# Designing a helical minibinder against ComFB

This site on competence protein ComFB from Cyanobacteriota mixes leucines and aromatic rings with lysines and small polar groups. A binder has to cover the greasy surfaces without stranding their polar neighbours away from water or a hydrogen-bond partner. All structures and binding effects described here are computed predictions, and none is an experimental measurement.

Target sequence: MEPLIYRNAIEPIVAQEVERQLEKLSPKLVSYINPAQVIAYALNRLPTLYATSEEGWKKQQEKANTELAKEITTAVKWGLNVVLQDPFKSSTPLKLQEQTGDKYERRNTSDRRYNFREHL

Starting binder, 92 residues: MNSVEVLFEQFEKAQKALFKRGLSRKEADEYLDAAIDALVKALRRARERGILSEKMAQKIVRKLFGVLMENMDSLDALKKALERGIEELFSQ

Structure prediction before any mutation:
């Protein structure tokens, strides 16, 4: 049985906006900021746009890019403000879950982490 | 205006001023990077001392980019002035 796959289609759009705003300043600032923290703070202020199909994914991304562009920009600015005022360094990063299709391994969900540079 | 908006404003102002003085992109980036290093250090120190607020963050940004605006002739002089600026921020 294939694992259940569902993704929030707004996530890559938020990651792209984080990169865009940080590029206005410098690559040096990016080296001090954990972009995953900014992305997470922004996502928690935005509606979720989950999709389970390639067709639904594209439709939800179109919605985000057209209807939510200002909200995304604002949420990312807020996330940057939070991160810059409270730079956390002592948190345990989330662990990638191993992708499995082998009977010797435990069943797991699809694991995927947005690579800031590879997805933009 | 929040501290991130102040940072964008001050960074852009400083960048334009560095280019106006004839610095190359690479040279200007060295000055801006020094200010960013100082900014991060000062923000972390304010957080560690429990005095970081939106108002304090804006003060730190304006102080350190103000130091940059007055020290565009020597990167070494800028770095020393930034260290003094940090100490002044926390001497009170």
């Amino acid at each position: 049985m294939e694992p259940l796959i569902y993704r929030n289609a707004i996530e890559p759009i938020v990651a792209q906006e984080v990169e865009r705003q940080l590029e206005k300043l410098s690559p040096k600032l990016v080296s001090y900021i954990n972009p995953a923290q900014v992305i997470a703070y922004a996502l928690n202020r935005l509606p979720t746009l989950y999709a389970t199909s390639e067709e639904g994914w594209k439709k939800q991304q179109e919605k985000a890019n057209t209807e939510l562009a200002k909200e995304i920009t604002t949420a990312v600015k807020w996330g940057l403000n939070v991160v810059l005022q409270d730079p956390f360094k002592s948190s345990t990063p989330l662990k990638l879950q191993e992708q499995t299709g082998d009977k010797y391994e435990r069943r797991n969900t699809s694991d995927r982490r947005y690579n800031f540079r590879e997805h933009l | 205006m929040n501290s991130v908006e102040v940072l964008f404003e001050q960074f852009e102002k400083a960048q334009k001023a560095l280019f106006k003085r004839g610095l190359s992109r690479k040279e200007a980036d060295e000055y801006l990077d020094a200010a960013i290093d100082a900014l991060v250090k000062a923000l972390r120190r304010a957080r560690e001392r429990g005095i970081l607020s939106e108002k304090m963050a804006q003060k730190i940004v304006r102080k350190l980019f103000g130091v940059l605006m007055e020290n565009m002739d020597s990167l070494d002089a800028l770095k020393k002035a930034l260290e003094r600026g940090i100490e002044e921020l926390f001497s009170q």

The binder meets the target mainly through helices 1 and 2. Each trial makes one substitution in the working design, the best binder up to that point, and is judged against it.

## Trial 1: Asp33Asn

Asp33Asn is predicted to be harmless. Both side chains lie against target Lys28 from helix 2, suggesting that the negative charge is dispensable here. With no gain, Asp33 stays.

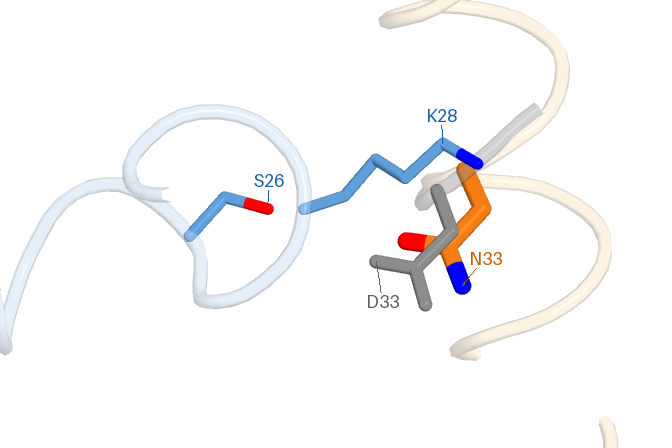
Asp33Asn beside target Ser26 and Lys28, with the old side chain gray, the new one orange and target residues blue. In every panel, a dashed line is a polar contact in that particular model; the discussion ignores those that don't recur across predictions.

## Trial 2: Asp33Gln

With Asp33Gln, the design is predicted to bind worse. Aspartate rests on target Lys28, whereas the variant cannot be placed reliably. Since asparagine is tolerated, glutamine's extra methylene is a likelier cause than the lost charge.

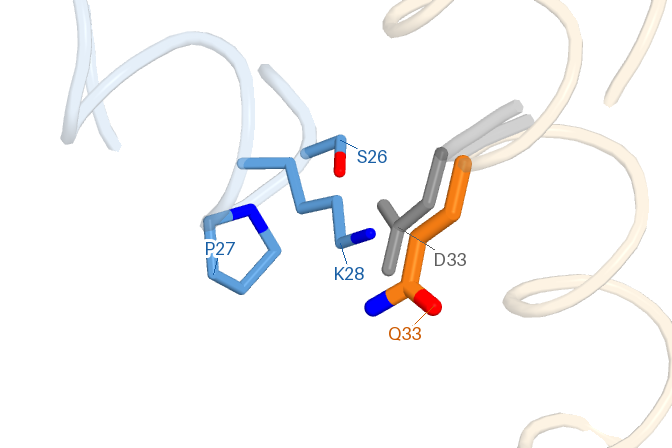
Asp33Gln with target Ser26, Pro27 and Lys28.

## Trial 3: Ile36Lys

Ile36Lys makes the design less likely to bind, by the model. Isoleucine on helix 2 sits against target Lys28 and Leu29, and the variant has no dependable binding arrangement. A flexible cation probably suits neither neighbour.

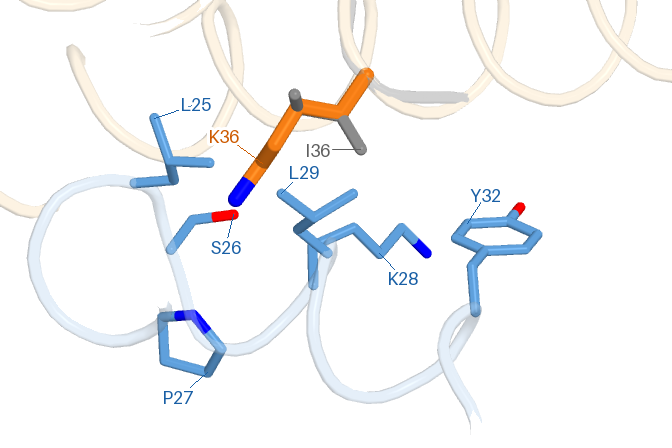
Ile36Lys laid onto the earlier design's pose, with target residues including Lys28, Leu29 and Tyr32.

## Trial 4: Phe8Val

Phe8Val is predicted to boost binding and enters the working design. The ring on helix 1 contacts target Gln21, Lys24 and Leu25, while valine only grazes Leu25. Binder Leu7 switches from target Leu25 to Leu29, and binder Phe11 also leaves Leu25. Removing bulk may let the helix settle more comfortably.

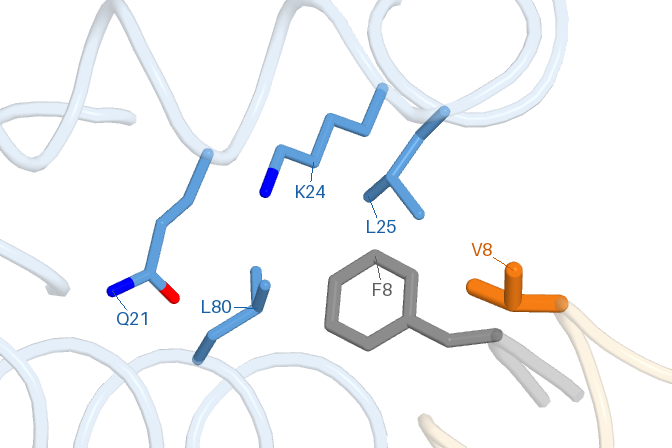
Phe8Val among target Gln21, Lys24, Leu25 and Leu80.

## Trial 5: Phe11His

With Phe11His, the modelled interface improves greatly, and the substitution is kept. Both rings reach from helix 1 to target Ser26, so the contacts alone do not explain the gain. Histidine can donate and accept hydrogen bonds, which plausibly suits this polar loop residue.

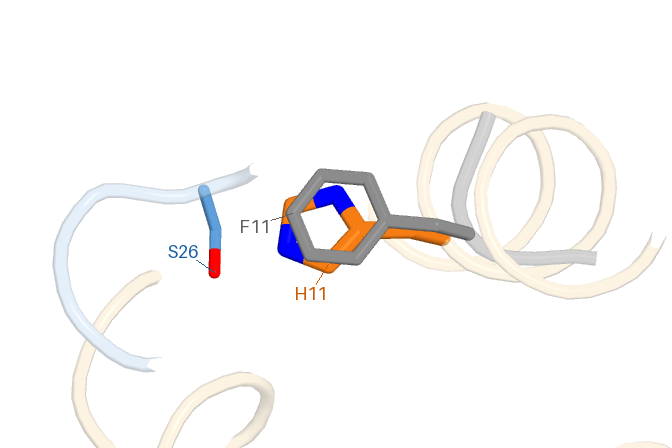
Phe11His next to target Ser26.

## Trial 6: His11Ile

His11Ile is predicted to be very harmful. The side chain trades target Ser26 for Leu25, while binder Val8 and Arg44 pick up target Lys24 and Phe88, respectively. Both nonpolar residues tried here trail histidine, pointing to a preference for its polar ring.

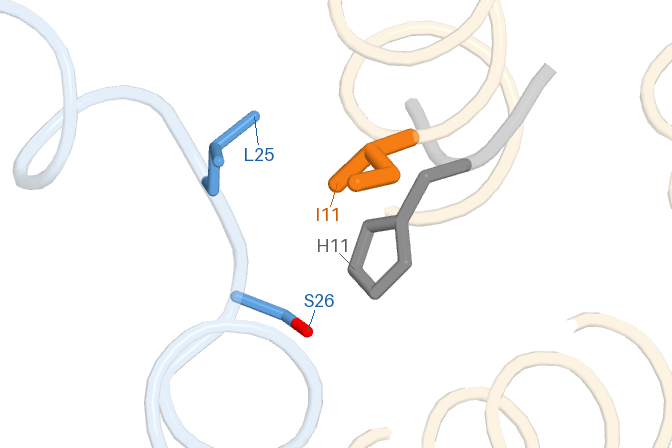
His11Ile with target Leu25 and Ser26.

## Trial 7: Ile36Leu

The Ile36Leu variant is predicted to bind far worse. In the working design, isoleucine touches target Lys28, Leu29 and Tyr32. Leucine keeps only the first two, and the binder docks differently. Because these residues are isomers, shape appears to matter beyond hydrophobicity.

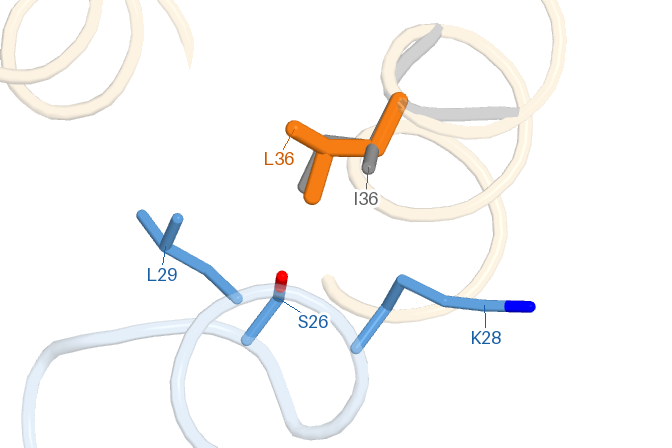
Ile36Leu near target Ser26, Lys28 and Leu29, with the old binder laid onto the new pose.

## Trial 8: Leu52Arg

Leu52Arg leaves predicted binding about the same and is not adopted. This binder loop position largely gives up its contact with target Gln85, while binder Glu5 gains packing against target Lys77. The changes may be minor or may cancel.

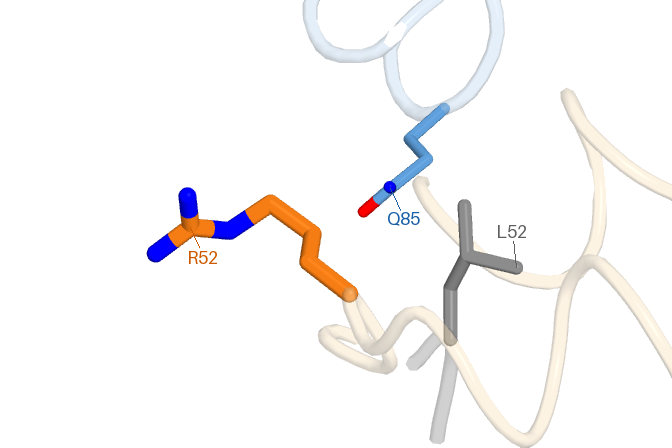
Leu52Arg beside target Gln85.

## Trial 9: Asn2His

Asn2His is predicted to diminish binding. Near the binder's amino terminus, asparagine only brushes target Lys77 and Asn81. Histidine settles against Asn81, which also gains a hydrogen bond from the backbone of binder Val4. These added contacts leave the decline unexplained.

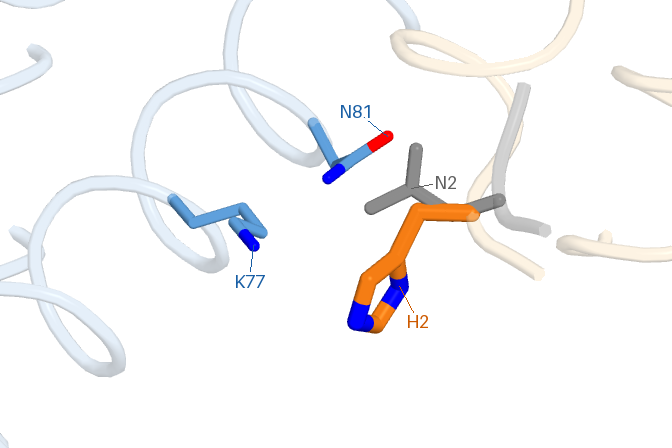
Asn2His with target Lys77 and Asn81.

## Trial 10: Ile36Asp

With Ile36Asp, the modelled interface deteriorates sharply. Aspartate keeps target Lys28 and Leu29 and hydrogen-bonds to Ser26, but loses Tyr32. New contacts elsewhere with target Leu25 and Phe88 do not compensate. Every replacement tried here is consistent with a need for isoleucine's particular nonpolar shape.

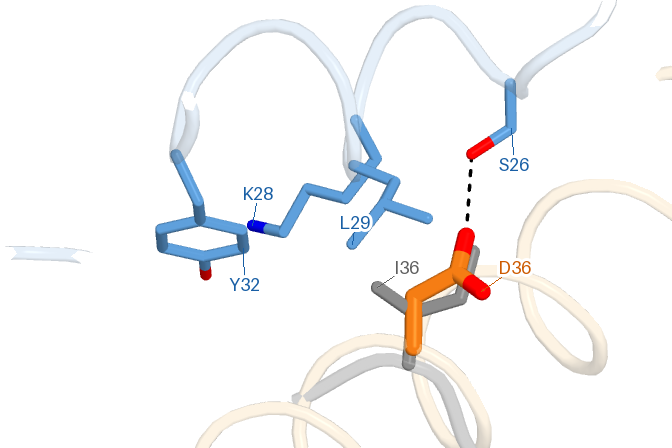
Ile36Asp among target Ser26, Lys28, Leu29 and Tyr32.

## Trial 11: Asp37His

By the model, the Asp37His variant is much less likely to bind. Aspartate on helix 2 forms a salt bridge with target Lys28 and a hydrogen bond with Tyr32. Histidine scarcely reaches either, and binder Ile36 loses Tyr32 too. The carboxylate probably anchors this patch.

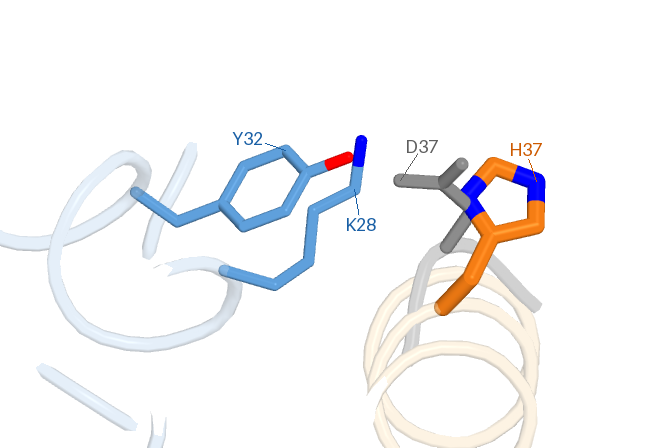
Asp37His with target Lys28 and Tyr32.

## Trial 12: Ser3Ala

Ser3Ala has little effect on predicted binding, so serine stays. On helix 1, a hydrogen bond to target Asn81 gives way to faint contact with Asn81 and Leu84, while binder Leu43 gains target Leu84. That hydrogen bond seems expendable.

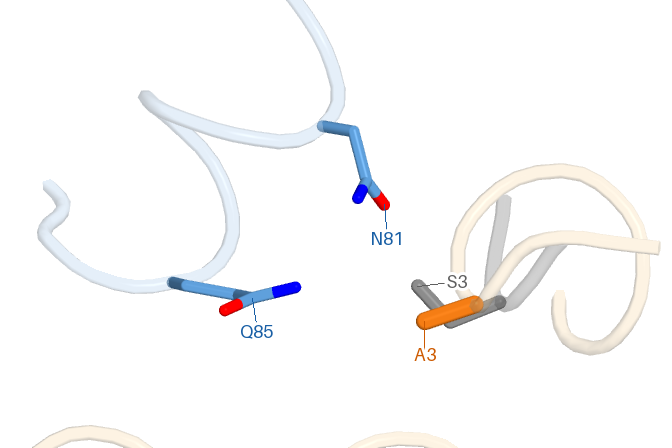
Ser3Ala near target Asn81 and Gln85.

## Trial 13: Arg44Lys

Arg44Lys is predicted to be harmless but is not carried forward. Arginine on helix 2 leans on target Pro87, whereas lysine finds no lasting partner, suggesting that the proline contact contributes little.

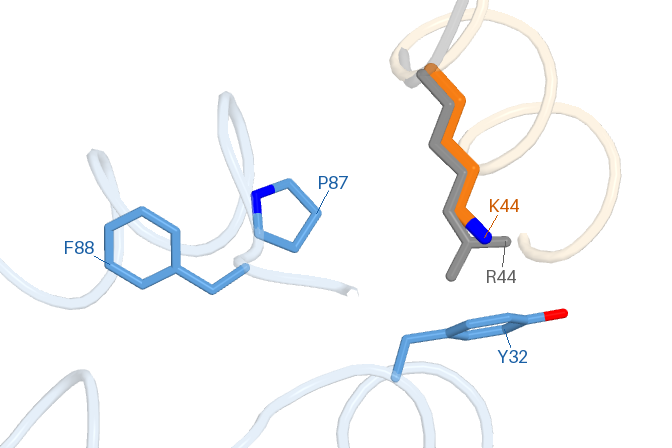
Arg44Lys with target Tyr32, Pro87 and Phe88.

## Trial 14: Val4Gly

Val4Gly is predicted to be helpful and joins the working design. Valine on helix 1 contacts target Leu80, Asn81 and Leu84, while glycine only skims Asn81, Leu84 and Gln85. The binder shifts, bringing its Asn2, Glu5 and Leu7 against target Gln85, Asn81 and Leu84, respectively.

In exchange, binder Ser3 loses its hydrogen bond to target Asn81, Glu5 its salt bridge to target Lys77, and Leu7 its contact with target Leu29. Removing the side chain may allow a better overall fit, despite glycine's usual cost in a helix.

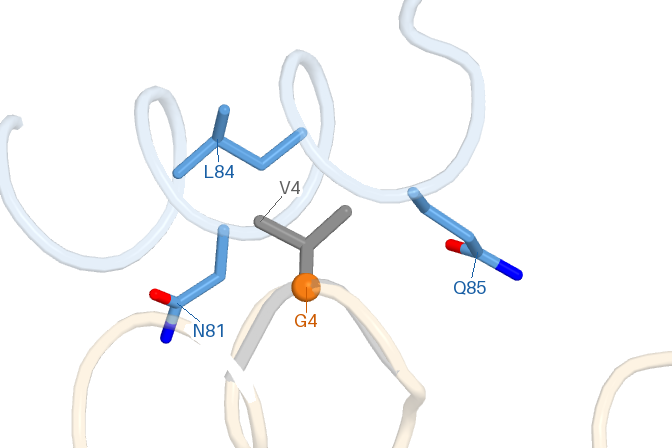
Val4Gly near target Asn81, Leu84 and Gln85, with the old binder laid onto the new pose.

## Trial 15: Glu5Gln

Glu5Gln leaves the modelled interface about as good as before, and glutamate stays. Either residue on helix 1 lies against target Asn81, a contact that apparently needs no charge.

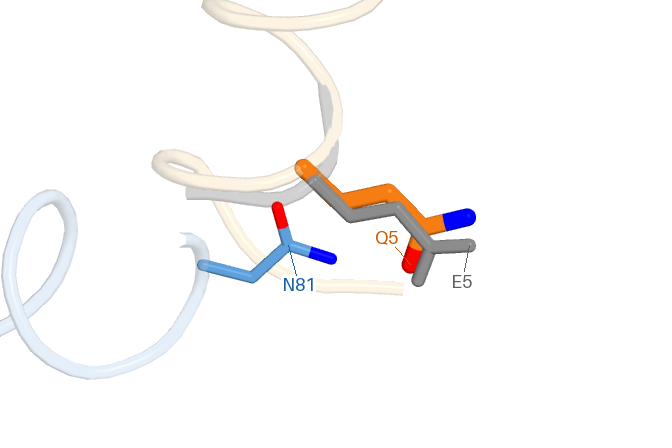
Glu5Gln beside target Asn81.

## Trial 16: Arg47Phe

The Arg47Phe variant is predicted to bind about equally well and is not adopted. Both side chains meet target Phe88 from helix 2, and that ring gains binder Leu52 while losing binder Val40. A phenyl group seems able to stand in for arginine.

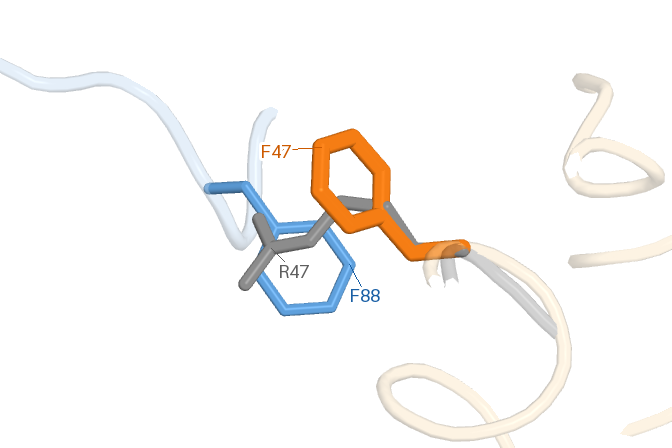
Arg47Phe next to target Phe88.

## Trial 17: Arg47Met

Arg47Met is predicted to diminish binding severely. Methionine still touches target Phe88, but Glu54 on binder helix 3 loses its packing against target Gln85. Arginine and phenylalanine both end in flat groups, which may suit the target's ring better than a thioether does.

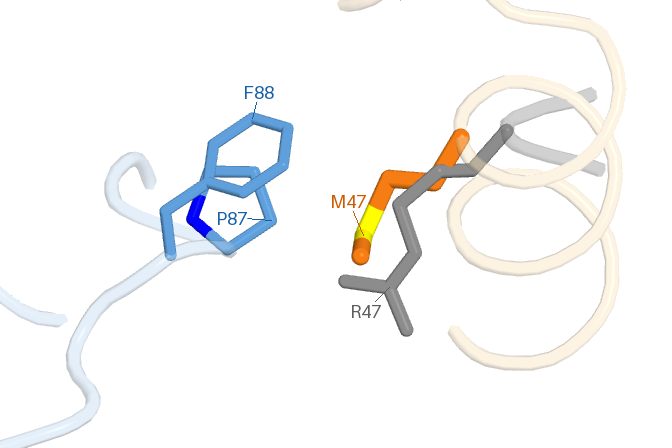
Arg47Met with target Pro87 and Phe88.

## Trial 18: Gly4Glu

With Gly4Glu, the design is predicted to bind much worse. Glutamate presses against target Leu84 and Gln85, which glycine hardly touches. Binder Leu7 loses Leu84, and binder Glu54 loses both its hydrogen bond and its packing with Gln85. The added side chain probably crowds out better partners.

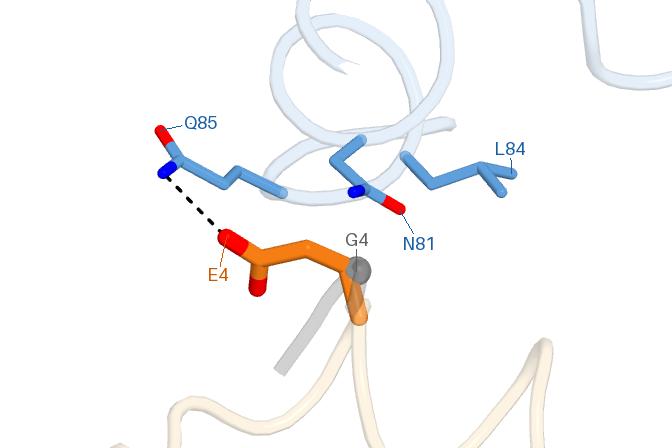
Gly4Glu among target Asn81, Leu84 and Gln85.

## Trial 19: Leu32Val

Leu32Val is predicted to be neutral, so leucine stays. Both residues on helix 2 contact target Ser26, suggesting some latitude in size. Target Leu29 swaps binder His11 for Leu7, target Phe88 swaps binder Val40 for Leu52, and binder Arg47 gains target Leu120.

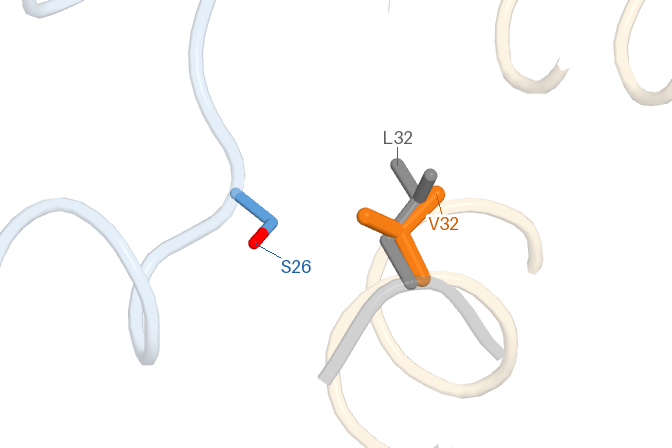
Leu32Val beside target Ser26.

## The resulting design

The best design overall is Val4Gly/Phe8Val/Phe11His. It is predicted to bind far better than the starting binder, and its interface is modelled with confidence.

Final sequence: MNSGEVLVEQHEKAQKALFKRGLSRKEADEYLDAAIDALVKALRRARERGILSEKMAQKIVRKLFGVLMENMDSLDALKKALERGIEELFSQ

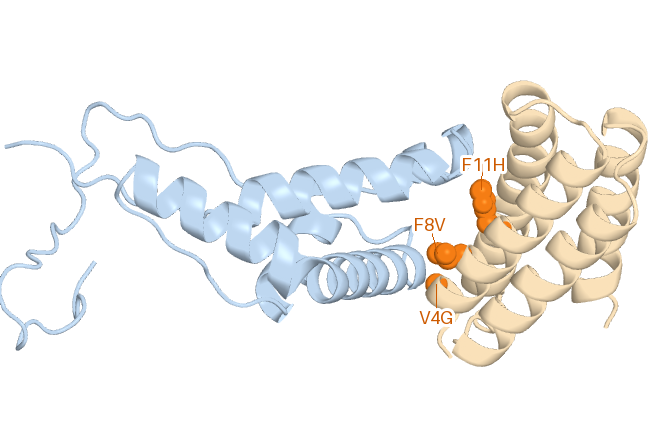
The whole final complex, with the target pale blue, the binder pale orange and Val4Gly/Phe8Val/Phe11His marked by orange spheres.

## What ComFB wants from a binder

The predictions favor an interface built around binder Ile36 and Asp37: a beta-branched hydrocarbon against target Lys28 and Leu29, beside a carboxylate paired with Lys28. At binder position 11 they favor a polar ring. In the final model, His11 lies against target Leu25 and Leu29 and hydrogen-bonds to the backbone of Ser26.

Target Phe88 is covered by binder Val40, Leu43, Arg44 and Arg47, with flat-ended arginine or phenylalanine preferred at 47. Binder Glu54 is probably worth keeping against target Gln85, since two large predicted losses coincide with disturbing that contact. Helix 1 does better with less bulk, namely glycine at 4 and valine at 8, and position 33 suits a short aspartate or asparagine.

The predictions argue against replacing binder Ile36 even with leucine, and against histidine at 2 or 37, glutamate at 4, nonpolar residues at 11, glutamine at 33 and methionine at 47. An added contact is not enough to justify a substitution, especially if it displaces an existing one.